Substitutions in a minibinder against a Sphingomonadales antitoxin

The surface that the binder covered combined helices, a loop and the glycine-rich tail of the target, an antitoxin Xre/MbcA/ParS-like toxin-binding domain-containing protein from Sphingomonadales. All structures and binding outcomes here were computer predictions, not measurements.

Target sequence: MIAEACGLADSLGLKTGPRSPLAIANRIKAGLPLSSLERLSKAIAPDDASFPYRFVPRATLTRRKGASEPKLTVDEGNRVAAVAKVWEFAMEIYHDEIKAREFLYRSHPMLENQRPIDVATDTGIGADLVINLLGRAAYGGGA

Starting binder, 64 residues: SDKAIEKAAEKYLEKNPEIKEKYEKAGPEALERVLRFVKAFVEEDGGSPEVYVETLFFIFGLLL

Predicted structure:
């Protein structure tokens, strides 16, 4: 990890409690608040109102907003957290939201002409692949 | 081969003048470094230099 703080808990809007990876995993199991998705969506794609629908169908999201404590399912939370890790890493590397978005939204031949944001939202392995690609390119082969 | 990688890089930069300008402003050390990255990826994974050049020059170029 780079010396600057990894803000996964902050990216998810988790303001209280332990911030370790295990603690975050436990909060995902308990159901991340819907606001975690909203916060991530505003960070990655502030001009795209449909971005949350990558994670939760529109009708479902509308219905949940009426609940007293709207939450994500475990599976939805896992996907949101995976994409949040990608975003945090891109921000750690570039320190610039515009550059991070340029990376995420450009298709790449190494990803079979897919955009990193699409690869990362489609599967957890895809999110890991995007993090690995960026890390290899940014930090090089070390030798 | 190194020549194939360099040729692919030259073609990519000619097609992408805004990226070429970034590497020219950064100096020859930036170009040499990204070419080493491309060589490492091609040697490790196998495959077409063009695929690696396009992605790596863009990603590294955002750091310049």
């Amino acid at each position: 990890m780079i010396a600057e703080a990894c803000g996964l808990a902050d990216s998810l809007g988790l303001k209280t409690g332990p911030r370790s990876p295990l603690a975050i995993a436990n909060r995902i199991k308990a159901g991340l608040p819907l606001s975690s998705l909203e916060r991530l969506s505003k960070a990655i794609a502030p001009d795209d109102a449909s971005f949350p629908y990558r994670f939760v169908p529109r009708a479902t999201l509308t219905r949940r907003k009426g609940a007293s404590e709207p939450k994500l399912t475990v599976d939805e939370g896992n996907r949101v957290a995976a994409v949040a890790k990608v975003w945090e890493f891109a921000m750690e590397i570039y320190h610039d939201e515009i550059k991070a978005r340029e990376f995420l939204y450009r298709s790449h031949p190494m990803l079979e002409n897919q955009r990193p944001i699409d690869v990362a939202t489609d599967t957890g392995i895809g999110a890991d692949l995007v993090i690995n690609l960026l890390g290899r390119a940014a930090y090089g082969g070390g030798a | 081969s190194d020549k194939a990688i360099e040729k692919a890089a030259e073609k990519y930069l000619e097609k992408n003048p805004e990226i070429k300008e970034k590497y020219e402003k950064a100096g020859p050390e930036a170009l040499e470094r990204v070419l080493r990255f491309v060589k490492a990826f091609v040697e490790e994974d196998g495959g077409s230099p063009e695929v690696y050049v396009e992605t790596l020059f863009f990603i590294f170029g955002l750091l310049l």

The binder's fourth helix ran from the target's loop at His108, Pro109 and Met110 to a largely hydrophobic patch around Tyr94 and Phe103. Its third helix faced the target's Arg136 and the tail near Gly140. Each step altered the best design so far, initially this starting binder.

The first step, p.Leu62Phe, placed the binder far below the starting design in predicted binding. The binder's Leu62, in the fourth helix, had packed against target Tyr94, Glu102 and Phe103 and made a backbone hydrogen bond to Lys99. With phenylalanine, no reliable bound structure emerged, perhaps because a rigid ring could not fit where leucine had.

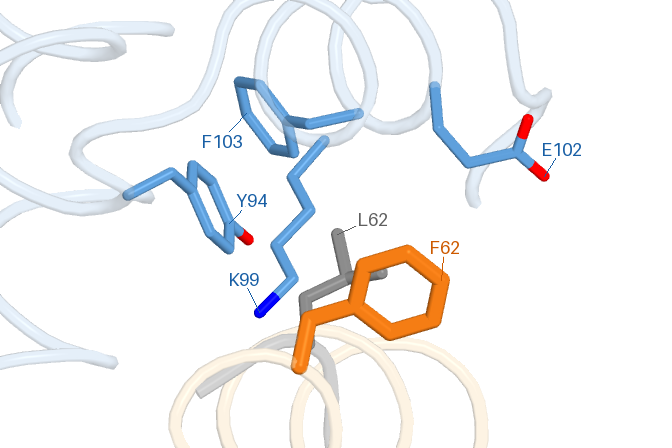
The site of p.Leu62Phe, with the old side chain gray, the new one orange and target Tyr94, Lys99, Glu102 and Phe103 blue. Each close-up shows one of several predicted models, with close polar atoms joined by dashes; a bond that most other predictions lack is treated as absent in the text.

For the binder carrying p.Leu63Tyr, predicted association was less favorable than for the starting design. Leu63 had rested against the target's Ile93, Tyr94 and Ala138. The variant could not be placed with confidence, and a larger, more polar side chain may have suited this hydrophobic spot poorly.

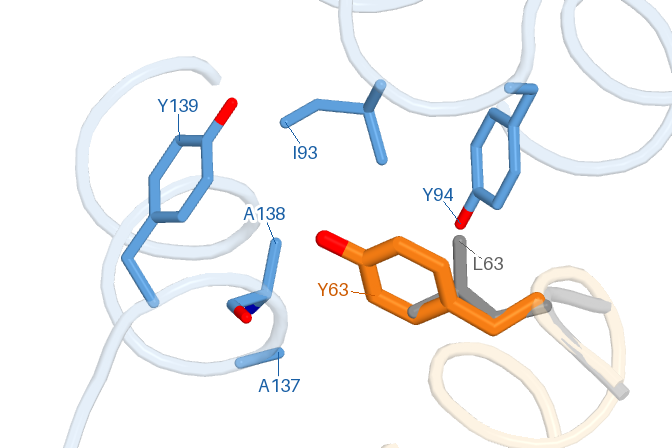
Substitution p.Leu63Tyr beside target Ile93, Tyr94 and Ala138.

The p.Thr55Trp substitution seemed to hurt modelled binding. Thr55, also in the fourth helix, had contacted target His108, Met110 and Leu133 and hydrogen-bonded to the Met110 backbone. Tryptophan left the binding mode uncertain, plausibly because its large ring disrupted this close approach to the loop.

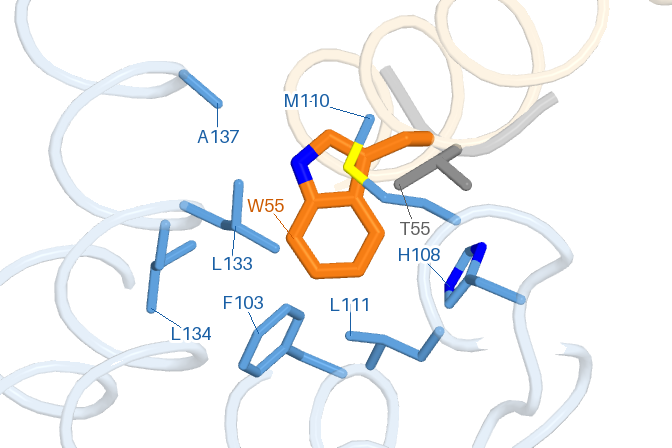
Substitution p.Thr55Trp near target His108, Met110 and Leu133.

Prediction put p.Ile59Val about level with the starting design, which was kept. One carbon shorter, valine retained the backbone hydrogen bond to target Tyr94 and the contact with Phe103 but no longer reached Leu133 or Ala137. The binder's Thr55 also lost its hydrogen bond, yet these losses carried no evident cost.

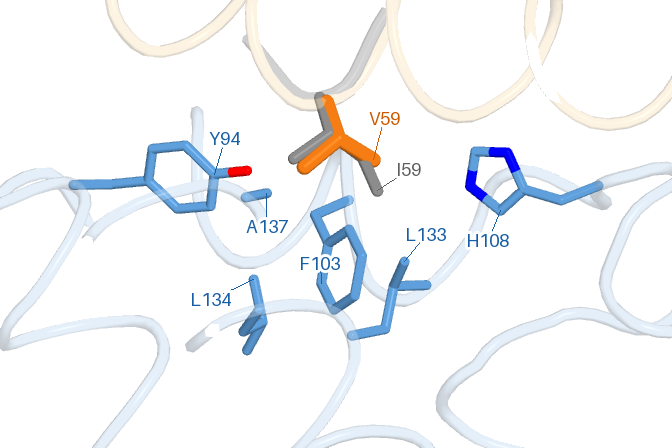
Substitution p.Ile59Val among target Tyr94, Phe103, Leu133 and Ala137.

With p.Phe41Met, p.Tyr52His and p.Leu62Phe together, computed association was strongly disfavored relative to the starting design. Phe41, in the third helix, and Tyr52, in the fourth, had both leaned on target Met110, with Phe41 also meeting Arg136. No dependable complex was obtained. Since p.Leu62Phe alone had done similar damage, little could be learned about the other two.

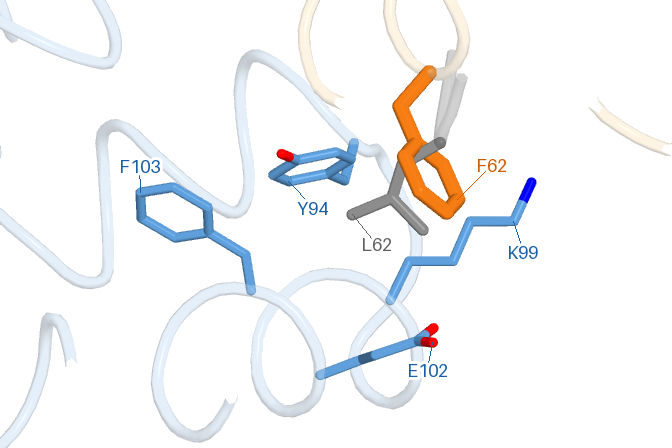
The p.Leu62Phe site of this variant, with target Tyr94, Lys99, Glu102 and Phe103.

The combination of p.Arg33Gln, p.Arg36Lys and p.Glu44Arg, all in the third helix, appeared to help predicted binding and became the best design so far. Arg33 had grazed target Ala138 and Tyr139, whereas Gln33 made no lasting contact, and neither residue at 36 made any. Glu44 had formed a salt bridge with target Arg136, while Arg44 packed against it despite their like charges. The binder's Phe37 gained contact with Tyr139. Trading attraction for likely repulsion did not explain the gain, and no single substitution could be credited.

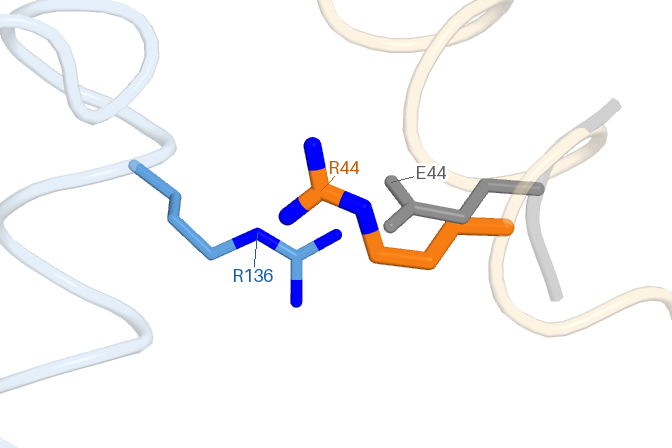
Substitution p.Glu44Arg next to target Arg136.

Tried alone on this new design, p.Phe41Met left predicted binding about level and was not adopted. Phenylalanine had packed against target Met110, Leu133 and Arg136, while methionine only brushed Met110 and Arg136. Nearby contacts shifted, and the binder's Asp45 lost a salt bridge to Arg136. The aromatic ring thus seemed dispensable.

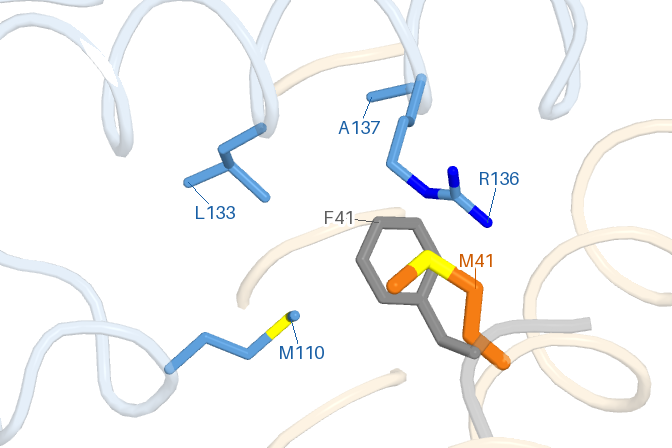
Substitution p.Phe41Met with target Met110, Leu133 and Arg136.

For the binder carrying p.Phe37Met, p.Leu56Ala and p.Leu62Lys, modelled association was far less favorable than for the best design so far. Phe37 had covered target Ala137 through Gly140, Leu56 had met Met110 and Ala137, and Leu62 had lain by Tyr94 and Phe103. The variant found no convincing placement. A charge in that hydrophobic patch was a plausible cause, though the three effects could not be separated.

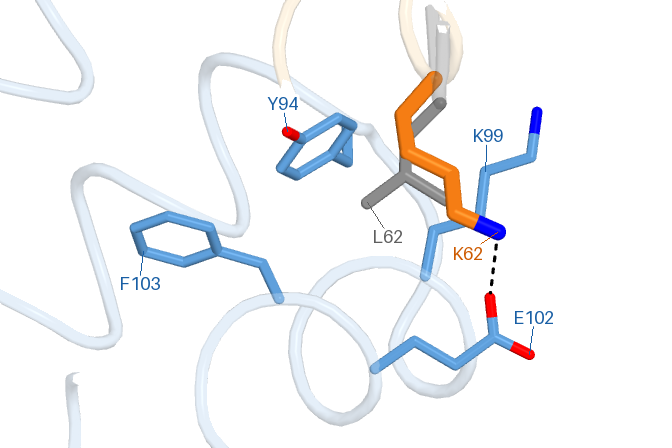
Substitution p.Leu62Lys with target Tyr94, Lys99, Glu102 and Phe103.

The p.Phe37Thr substitution seemed to help computed binding and was carried forward. Where the third-helix ring had pressed on target Ala137, Ala138, Tyr139 and Gly140, threonine only skimmed Arg136, Ala137, Gly140 and Gly141. The binder's Ala40 gained contact with Gly141. A smaller, polar side chain may have let the tail settle more comfortably, despite offering less direct packing.

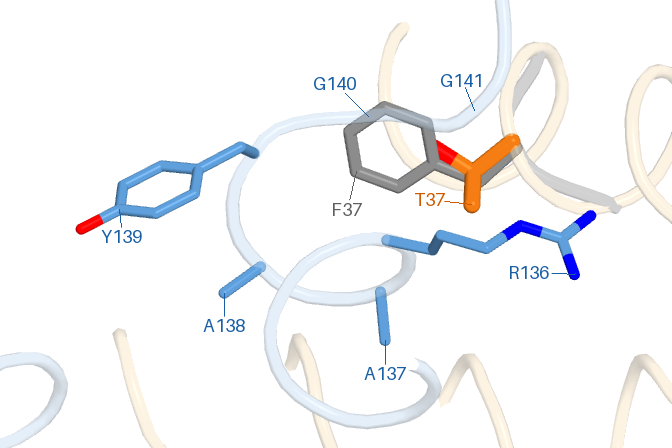
Substitution p.Phe37Thr along target Arg136 to Gly141.

Modelling placed p.Thr55Ser above the best design so far, and it too was kept. Serine preserved the contacts with target His108 and Met110 and restored the hydrogen bond to the Met110 backbone, which threonine had lacked in the preceding design. The binder's Ile59 traded Leu133 for His108, and Thr37 settled against Ala137. Removing a methyl group probably let the hydroxyl approach the loop more easily.

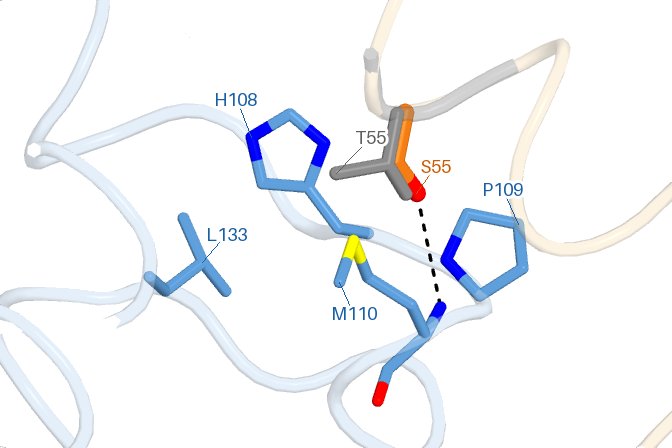
Substitution p.Thr55Ser by target His108, Pro109, Met110 and Leu133.

With the reversion p.Arg44Glu, predicted association was on par with the best design so far, so arginine stayed. Glutamate replaced the like-charge pairing with a salt bridge to target Arg136. Such pairs often gain little on a protein surface, where water competes for both charges, and that may have applied here.

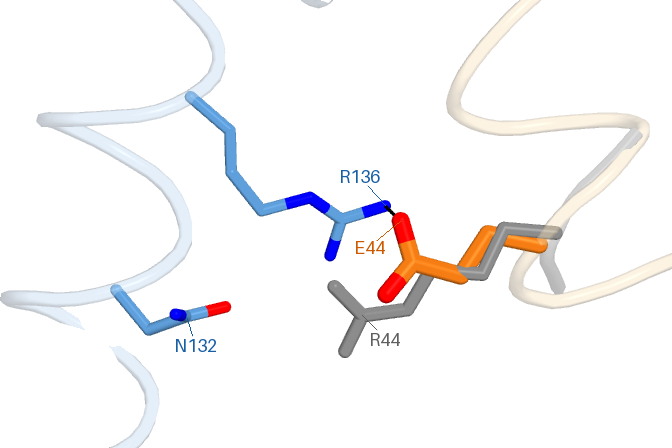
Substitution p.Arg44Glu near target Asn132 and Arg136.

The p.Arg44Met substitution seemed to do little to modelled binding and was set aside. Methionine removed the positive charge beside target Arg136 but made only glancing contact with it. Lost packing may have offset reduced repulsion, or neither mattered much.

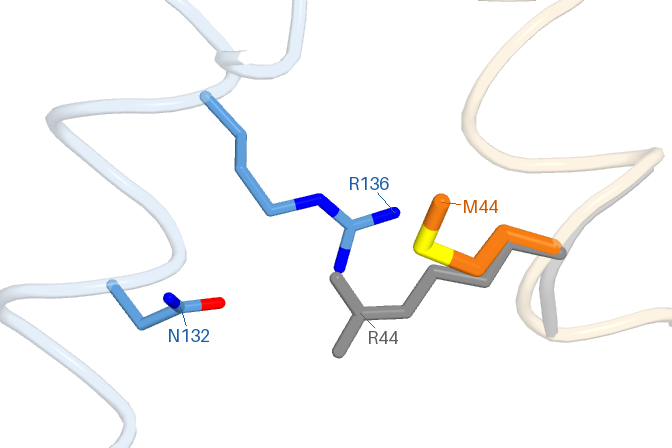
Substitution p.Arg44Met near target Asn132 and Arg136.

Prediction put p.Ala40Lys below the best design so far. Ala40, in the third helix, had only lightly touched target Arg136, whereas lysine hydrogen-bonded to the backbone of Gly140. The added bond did not account for the decline, though pinning a long side chain to a flexible tail could have cost more than it returned.

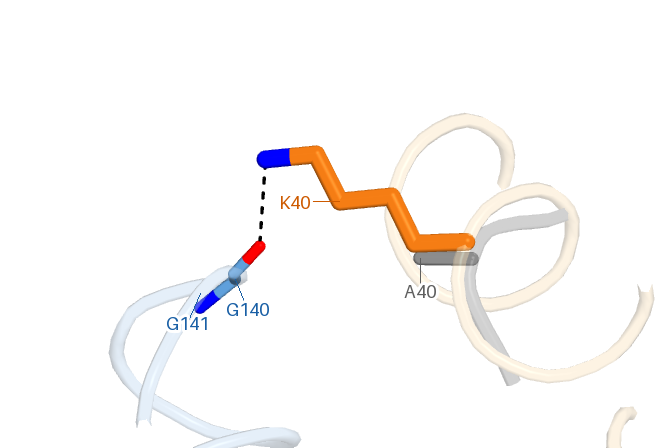
Substitution p.Ala40Lys beside target Gly140 and Gly141.

For the binder combining p.Ala40Lys, p.Ser55Glu and p.Leu56Met, computed association was disfavored relative to the best design so far. Lys40 again bonded to target Gly140. Glu55 kept serine's contacts, added a hydrogen bond to His108 and reached Pro109 and Leu133. Met56 held Ala137 but lost Met110, and the binder's Phe58 shifted from Glu102 to Phe103. As p.Ala40Lys had been unfavorable alone, the other two could not be judged individually.

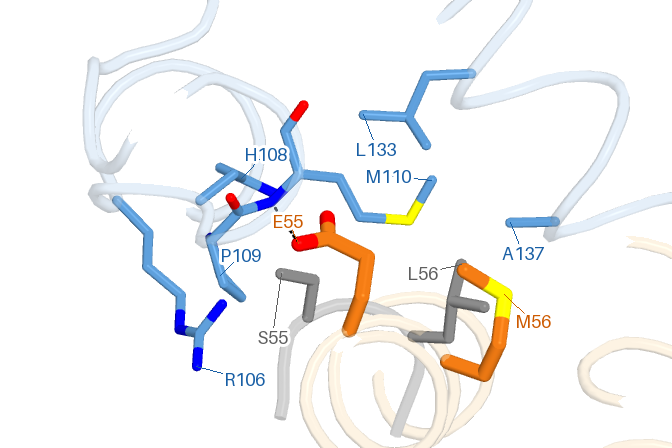
Substitutions p.Ser55Glu and p.Leu56Met with target His108, Pro109, Met110, Leu133 and Ala137.

Together, p.Phe41Ala, p.Asp45Asn and p.Tyr52Leu appeared to hurt predicted binding. Ala41 gave up phenylalanine's packing on target Met110 and Arg136, and neutral Asn45 lost the salt bridge to Arg136, while Leu52 still met Met110. The binder's Thr37 and Phe58 also shed contacts, although Ile59 regained Leu133. Thinner coverage of Met110 and Arg136 was a possible cause, but no substitution was isolated.

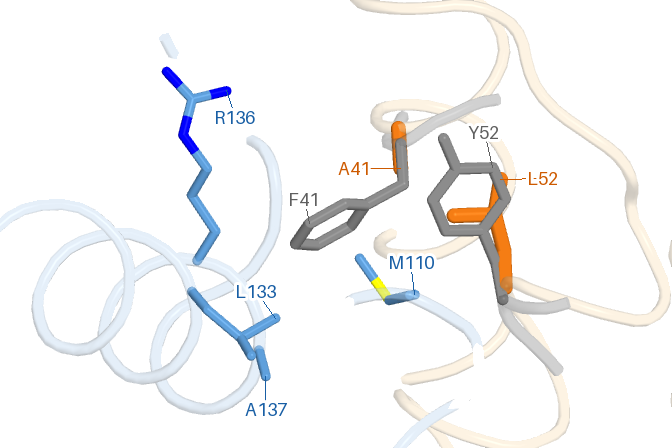
Substitutions p.Phe41Ala and p.Tyr52Leu with target Met110, Leu133, Arg136 and Ala137.

Modelling placed p.Ser55Gln far below the best design so far. Serine had fitted against target His108 and Met110 and bonded to the loop backbone, but glutamine yielded no trustworthy complex. Crowding was possible, yet the similarly sized glutamate had been accommodated in a combined variant, so length alone was an incomplete explanation.

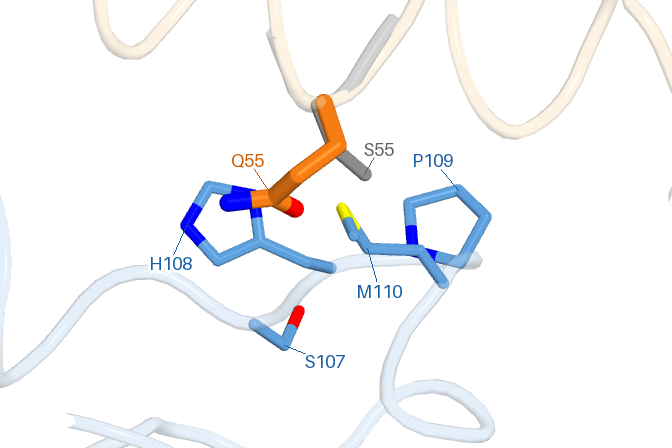
Substitution p.Ser55Gln laid onto the earlier design's pose, with target Ser107, His108, Pro109 and Met110.

With p.Arg44Asn, predicted association matched the best design so far, and arginine was again retained. The short, neutral asparagine made only marginal contact with target Arg136, where arginine had packed against it. Positive, negative, hydrophobic and polar residues had now fared alike at this position.

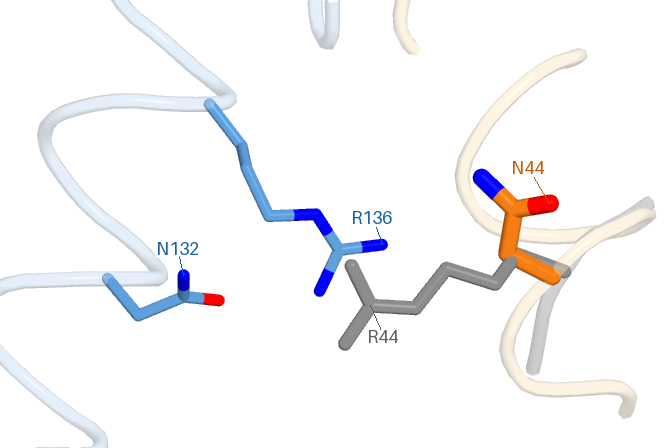
Substitution p.Arg44Asn near target Asn132 and Arg136.

The reversion p.Lys36Arg seemed to do nothing appreciable to computed binding, and lysine remained. Neither of these positively charged side chains held a persistent contact with the target. With the neutral reversion at 44, this hinted that p.Arg33Gln had mattered in the earlier triple substitution, although it was never tested alone.

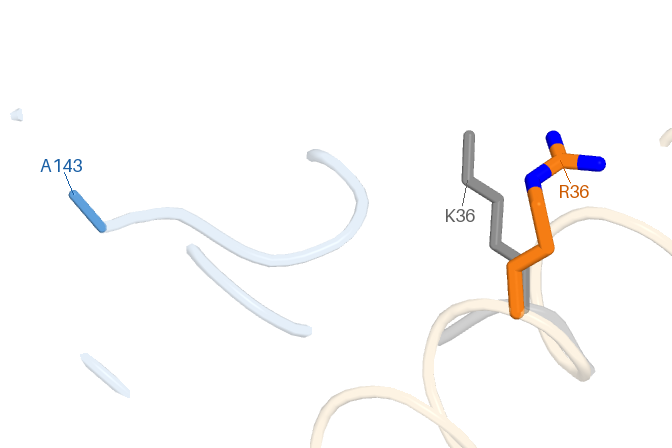
Substitution p.Lys36Arg with target Ala143.

The best design overall carried p.Arg33Gln, p.Arg36Lys, p.Phe37Thr, p.Glu44Arg and p.Thr55Ser. Its predicted binding was far better than that of the starting design, and its interface was modelled with confidence.

Final binder sequence: SDKAIEKAAEKYLEKNPEIKEKYEKAGPEALEQVLKTVKAFVERDGGSPEVYVESLFFIFGLLL

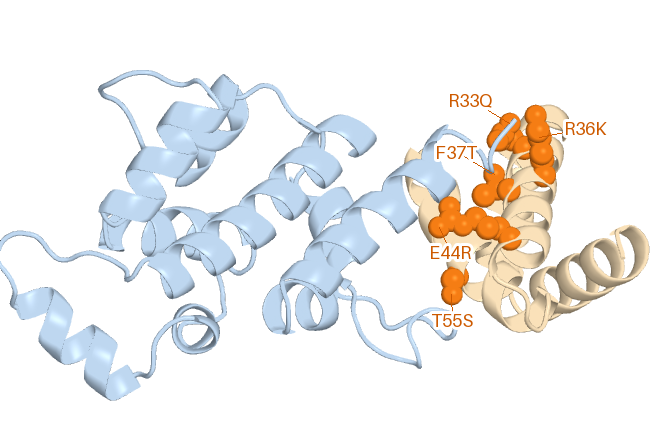
The whole final complex, with the target pale blue, the binder pale orange and side chains that differ from the start as orange spheres.

The predictions favored a hydrophobic face on the binder's fourth helix, with leucines at 62 and 63 against the target's Tyr94 patch and isoleucine or valine at 59 against Phe103. At 55 they preferred serine, small and able to hydrogen-bond to the target's Met110 backbone. Binder Val51, Tyr52 and Leu56 surrounded Met110, and Phe58 lay on Arg106 and His108, although none was varied alone. On the third helix, they favored small residues near the target's tail, threonine at 37 and alanine at 40, and accepted phenylalanine or methionine at 41. Binder Asp45 paired with target Arg136, while position 44 took every chemistry tried and 36 took either lysine or arginine.

The choices to avoid, by these predictions, were phenylalanine at 62, tyrosine at 63, tryptophan or glutamine at 55 and lysine at 40. Lysine at 62 and the joint loss of Phe41 and Asp45 were also suspect, though seen only in combined variants. On this surface, a comfortable fit appeared to matter more than an extra hydrogen bond or a larger side chain.